Mutating a minibinder against an SMI1/KNR4 family protein

A tryptophan lay among the strands of the binding site on the target, an SMI1/KNR4 family protein from Burkholderiales, in a surface that mixed aromatic rings with acidic side chains. The binder was an 83-residue helical minibinder. All structures here were models, and all effects on binding were predicted from them rather than measured.

Target sequence: MTPISLLDFLRLGAFGPYTPKVHCTPEDVFLALGAPDEAYAPGDLDRAYVAGDARCFPLILAYGDVEFHFAAPSELTTLFVDSFSGRRGAPDGGPLKLADPGPLREGTSLAQFEATAAALGIGIRSIRPYSPPYAFVALTEGGVEVGFEHDDPDAPGSEPVLRWFCWTHPKP

Starting binder: MASSELIASLYFFFRKKLRRLPGVPVDPDAFDLSPDFSDVDDVIDYMDDVVDDVFPDDEDNEEDRAEAKRIVKRIEIRGERFR

Backbone model:
């Protein structure tokens, strides 16, 4: 199994053998990546998942820190990494083998990310604030958003630091 | 994000982070059942209540409680971002 590169996810929007698409099903993800190690669905339906059953949605399938969020049976809305439970703040892939994420670690500052992105081949289309003064989003060439947040922007030396990254389906 | 999707995302993040805090007893069944939430504010209220219950405000819990409150703050910010 070739390790999955989160840097390539930012560069290209590819997640190993899988490329996120709006009309993706949970079965497509199972086929590409195997069984997730955790899930969420309303009530106990994540333990009784039935393909195509709208009652099982919103559904989250998790491969360690990597999550696939579905609003409906054929509607992938988010591929999300928002926990960093691996060594030195790296994402953990659970049953997936992830390649070295480099600066994609919880706590990497926005400034540090910008300084290293070009050397790593990660194109940045834009950086914009949200919930100012607490947070900023960088949008990569791969269509991935990378979120950077202050805990306390008024604290001396405070910087926005990496807290999550995700692909979301394009909105009209 | 649709309200139900955002609710699910915030709850799932909280569940994962809380289970991984060093001071929290590990119970594999503790978060098997998903609470039924009406909106994002209900999720946030639930999370504040859980943190106060798991990490009462005393000297023994100071560090763990502070970390848990930071997690709740991150969830509030995510709720605002994706609302």
């Amino acid at each position: 199994m070739t390790p999955i590169s989160l840097l390539d996810f930012l560069r290209l929007g590819a997640f190993g053998p899988y490329t996120p698409k709006v009309h993706c099903t949970p079965e497509d993800v199972f086929l590409a990546l195997g069984a997730p190690d955790e899930a969420y669905a309303p009530g106990d339906l994540d333990r009784a998942y039935v393909a195509g059953d709208a009652r099982c949605f919103p559904l989250i399938l998790a491969y360690g820190d990597v999550e696939f969020h579905f609003a409906a049976p054929s509607e992938l809305t988010t591929l999300f990494v928002d926990s960093f439970s691996g060594r030195r703040g790296a994402p953990d892939g659970g049953p997936l083998k992830l390649a070295d994420p480099g600066p994609l670690r919880e706590g990497t500052s926005l400034a540090q990310f910008e300084a290293t992105a070009a050397a790593l081949g990660i194109g940045i289309r834009s950086i914009r604030p949200y919930s100012p003064p607490y947070a900023f989003v960088a949008l990569t060439e791969g269509g991935v958003e990378v979120g950077f947040e202050h805990d306390d922007p008024d604290a001396p030396g405070s910087e926005p630091v990496l807290r999550w990254f995700c692909w979301t389906h394009p909105k009209p | 994000m649709a309200s139900s999707e955002l609710i699910a995302s915030l709850y799932f993040f909280f569940r994962k982070k809380l289970r991984r805090l060093p001071g929290v007893p590990v119970d594999p069944d503790a978060f098997d059942l998903s609470p039924d939430f009406s909106d994002v504010d209900d999720v946030i209220d639930y999370m504040d209540d859980v943190v106060d219950d798991v990490f009462p405000d005393d000297e023994d819990n100071e560090e763990d409680r502070a970390e848990a409150k930071r997690i709740v703050k991150r969830i509030e910010i995510r709720g605002e971002r994706f609302r």

That tryptophan, target W164, met R81 and F82 from binder helix 3, while helix 1 ran across target Y40, I60 and E67. Each candidate was built on and compared with the reference, meaning the best design so far.

The first candidate, K17L+D32N+L33M, was predicted to bind about as well as the reference. Binder N32 gave up a salt bridge to target R47, while positions 17 and 33 had only grazed the target. The loop's salt bridge therefore seemed dispensable, and the starting design remained the reference.

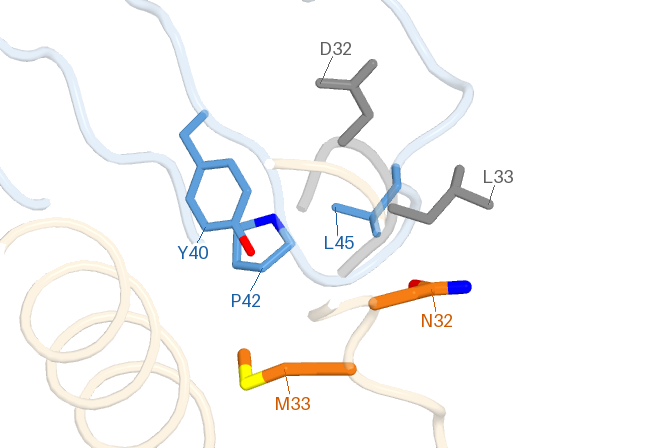
D32N and L33M near target Y40, P42 and L45, with the old binder overlaid on the new pose, old side chains gray, new ones orange and target residues blue. Each close-up shows one of several predicted models, with close polar atoms joined by dashes; the text goes by what most predictions agree on, which may be fewer bonds.

Swapped into the reference, Y11N+S34T severely impaired predicted binding. Binder Y11 and S34 had both rested against target Y40. The candidate could not be placed reliably on the target, so neither new contacts nor the responsible mutation could be identified.

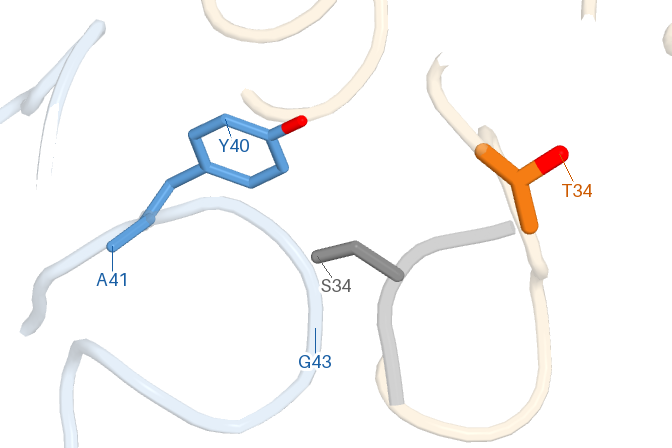
S34T overlaid on the reference pose, beside target Y40, A41 and G43.

Versus the reference, Y11L+F12R was predicted to bind better. Binder F12 had lain against target Y40 and I60, but also against the acidic E38 and E67. R12 kept the Y40 contact, formed salt bridges to those glutamates and hydrogen-bonded to the target's G64 backbone. Arginine, with a hydrocarbon stem and a positive tip, probably suited this mixed patch. Binder L11 lost hold of target Y40, suggesting that a ring at position 11 was not essential. This candidate became the reference.

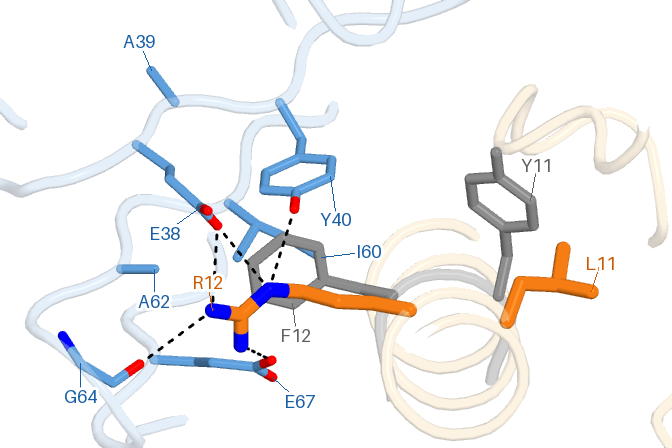
F12R and Y11L with target E38, Y40, I60, G64 and E67.

R12M+E80Q was computed to be strongly destabilizing for binding. The binder shifted, and M12, unable to form arginine's salt bridges, lay against target A41, P42 and P58. Binder Q80 left target S131. Losing the charge at position 12 was a plausible cause, though it was not tested alone.

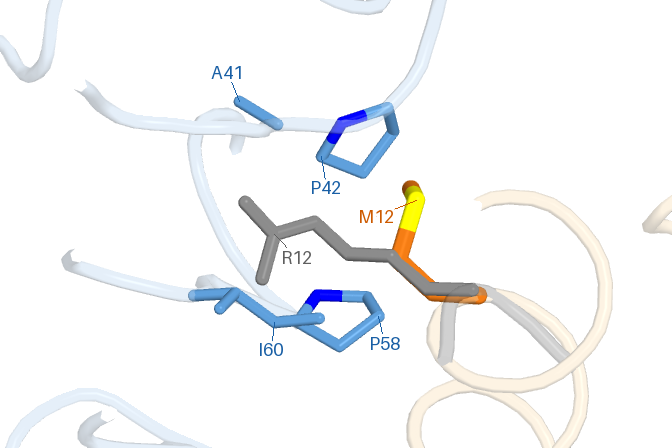
R12M near target A41, P42, P58 and I60, with the old binder overlaid on the new pose.

When S34Q+I77N+R81W was introduced, predicted binding declined sharply. Binder I77 had contacted target Y134 and E149, while R81 had lain against target Y130 and W164 and paired with E145. No dependable pose emerged. Asparagine may have been too polar, or tryptophan too bulky, and S34Q could not be excluded.

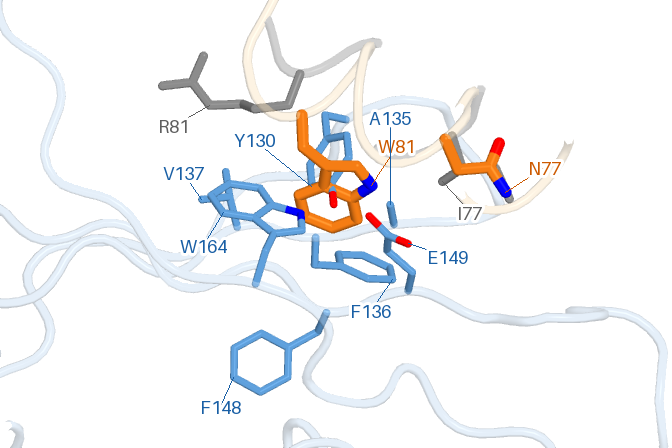
R81W and I77N overlaid on the reference pose, near target Y130, V137, E149 and W164.

With R12H+L33E+E80H, predicted binding went down. Binder H12 hydrogen-bonded to target E67 but made no salt bridges, as expected of a shorter, mostly neutral side chain. Binder E33 lost leucine's contacts with target Y40 and L45, and H80 lost touch with target S131. Any of these losses could have contributed.

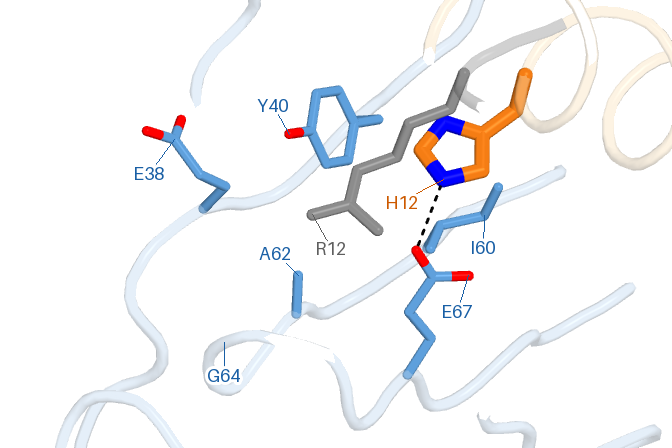
R12H with target E38, Y40, I60 and E67.

The candidate E5K+P35N was predicted to be far worse than the reference. Binder E5 had nestled against target P58, H69 and A71 and hydrogen-bonded to T77, while binder P35 had touched target P42. Reversing a charge or loosening the loop might have disturbed these contacts, but the modelled pose was too uncertain to tell.

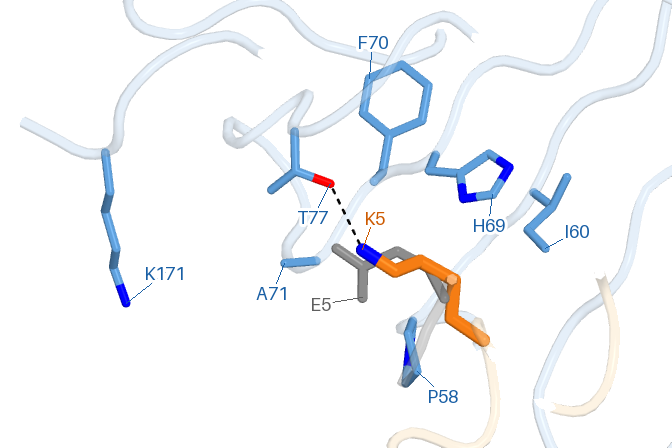
E5K near target P58, H69, A71 and T77.

Swapped into the reference, A8L+R81Y boosted predicted binding. Binder A8 had scarcely reached target I60, whereas the larger L8 settled against both I60 and Y40. Binder Y81 kept arginine's contacts with target Y130 and W164, added V137, and hydrogen-bonded to E145 and R128. It also removed a positive charge from beside target R128. Fuller packing and relieved repulsion may both have helped, and the pair was carried forward.

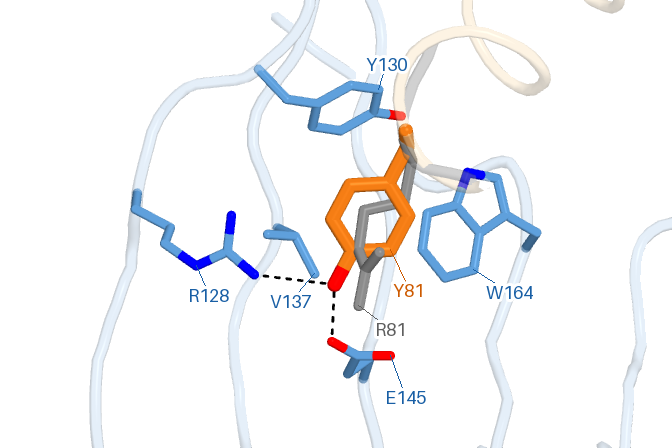
R81Y among target R128, Y130, V137, E145 and W164.

Versus this new reference, K16E+R74E+I77F was predicted to bind far worse. Binder K16 and R74 had formed salt bridges with target D65 and E106, respectively, so glutamates there probably faced repulsion. Phenylalanine also added bulk at position 77. Without a trustworthy pose, these explanations stayed tentative.

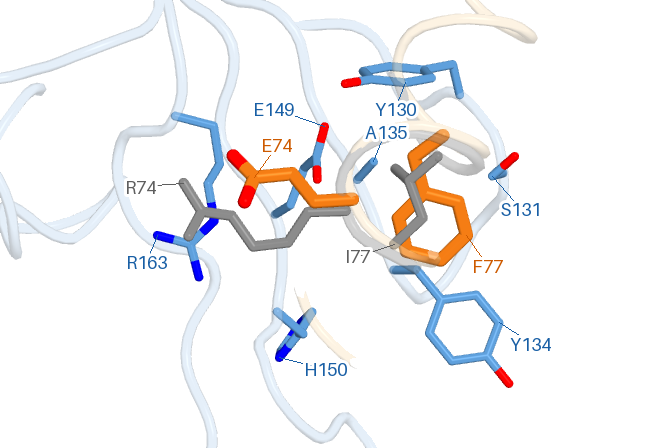
I77F and R74E near target Y130, Y134, E149 and R163.

E80Y+F82Q was computed to destabilize binding greatly. Binder F82 had fitted against target F80, W164 and C166, but Q82 only brushed that patch. Binder Y80 lost the hydrogen bond to target S131. A polar amide was probably a poor substitute for a ring on this hydrophobic surface, although either mutation could have been costly.

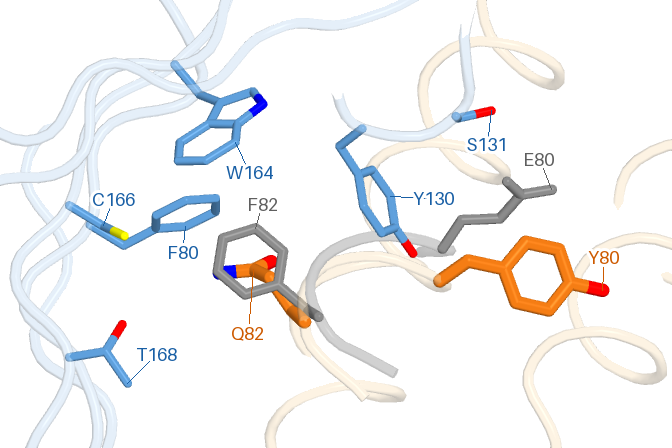
F82Q and E80Y with target F80, S131, W164 and C166.

When R12F+F13L was introduced, modelled binding declined. Binder L13 still touched target D82, as phenylalanine had. The restored F12 lay against target Y40, I60 and E67 but lacked arginine's salt bridges and backbone hydrogen bond, again suggesting that packing alone did not satisfy this patch.

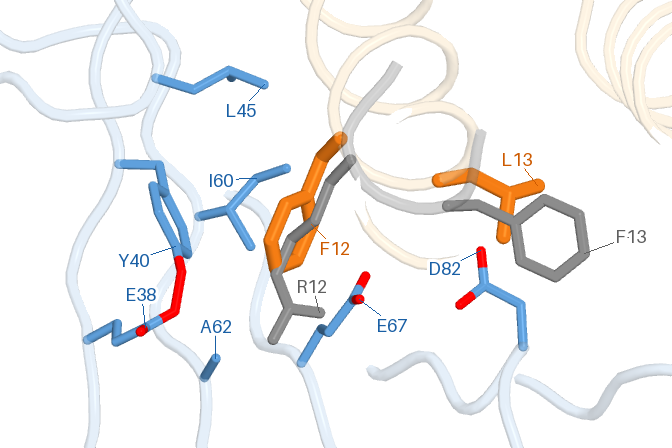
R12F and F13L with target E38, Y40, I60, E67 and D82.

With S4I+F13R, predicted binding went down steeply. Binder I4 kept the contact with target P58, and R13 gained salt bridges to target E67 and D82. Elsewhere, binder R74 switched from target E106 to D151, and P35 and E80 lost some packing. The contacts did not clearly explain so large a drop, and new salt bridges evidently guaranteed nothing.

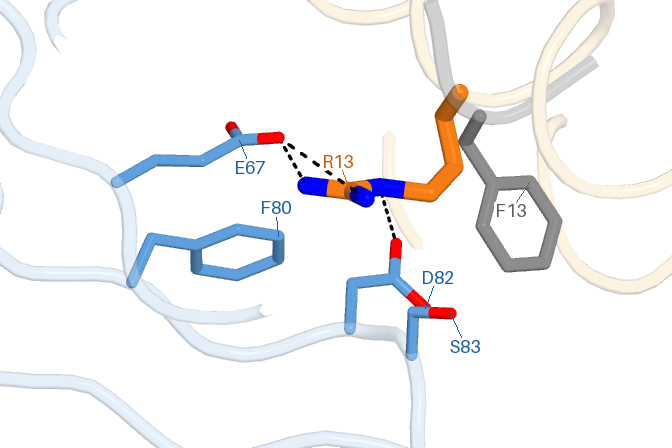
F13R with target E67, F80, D82 and S83.

The candidate S9N+R74Y+R78H was predicted to be much worse than the reference. Binder S9 had hydrogen-bonded to target E67, R74 had paired with target E106, and R78 with target D82 and E149. The candidate found no reliable placement, perhaps because helix 3 had lost positive charges that complemented those acids.

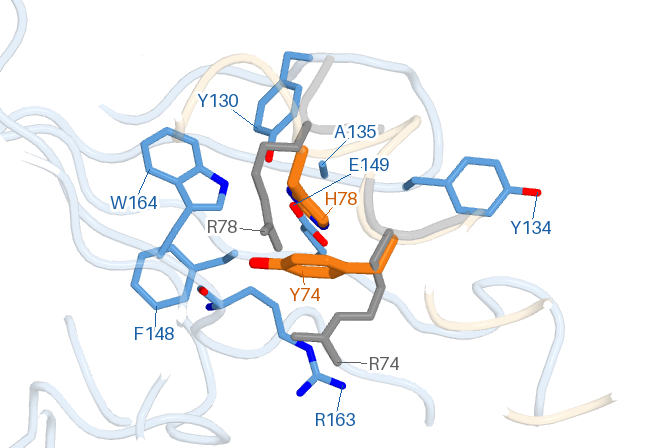
R74Y and R78H overlaid on the reference pose, near target Y134, E149, R163 and W164.

Swapped into the reference, R20D+P35M+E80D strengthened predicted binding. Binder D20 lost a hydrogen bond to target S85, and M35 lost contact with target P42, while neighboring binder S34 came to rest on target G43. Binder D80 held target S131 as glutamate had. Its shorter side chain may have been easier to immobilize, but the contacts offered no clear explanation. All three mutations were kept.

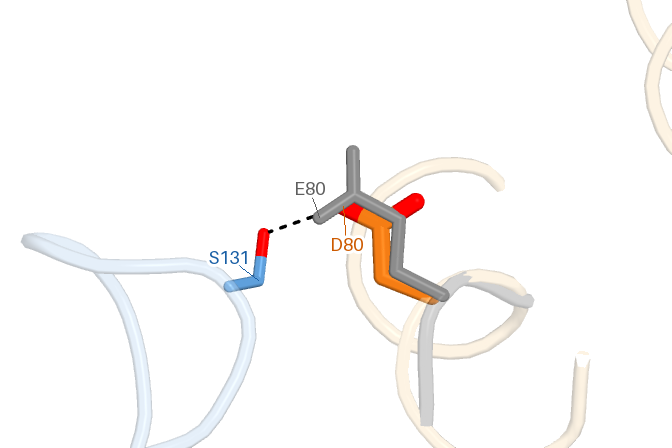
E80D beside target S131.

Versus that reference, E5Q+D39S+G79A was predicted to bind better. Binder Q5 kept the hydrogen bond to target T77 and the contact with A71, and touched P58 instead of H69. Binder positions 39 and 79 made no lasting target contact before or after. Shedding negative charge may have suited the acidic target, and alanine may have steadied helix 3, but neither effect was isolated. These mutations were carried forward too.

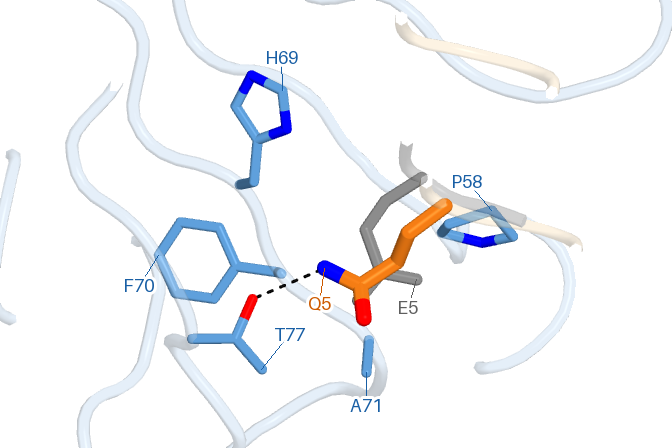
E5Q with target P58, H69, A71 and T77.

The best design overall thus carried E5Q+A8L+Y11L+F12R+R20D+P35M+D39S+G79A+E80D+R81Y. It was predicted to bind far better than the start, with a confidently modelled interface.

Final binder: MASSQLILSLLRFFRKKLRDLPGVPVDPDAFDLSMDFSSVDDVIDYMDDVVDDVFPDDEDNEEDRAEAKRIVKRIEIRADYFR

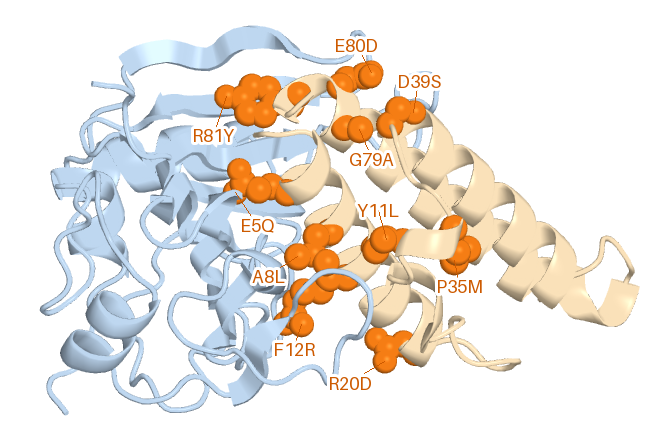
The final complex, with the target pale blue, the binder pale orange and side chains that differ from the start as orange spheres.

The predictions favored a binder that gripped with helices 1 and 3, although grouped mutations left each position's role an inference. On helix 1, they favored glutamine at 5 to hydrogen-bond with target T77, leucine at 8 against target P58 and I60, and, most consistently, arginine at 12 to span target E38 and E67. On helix 3, they favored isoleucine at 77, aspartate at 80 for target S131, tyrosine at 81 for target Y130, E145 and W164, and phenylalanine at 82 for target F80, W164 and C166. Positive side chains at binder positions 16, 74 and 78 matched nearby target acids. The predictions argued against removing or reversing those charges, replacing binder R12, adding positive charge at 5 or 13, placing tryptophan at 81, or putting polar amides at 77 and 82.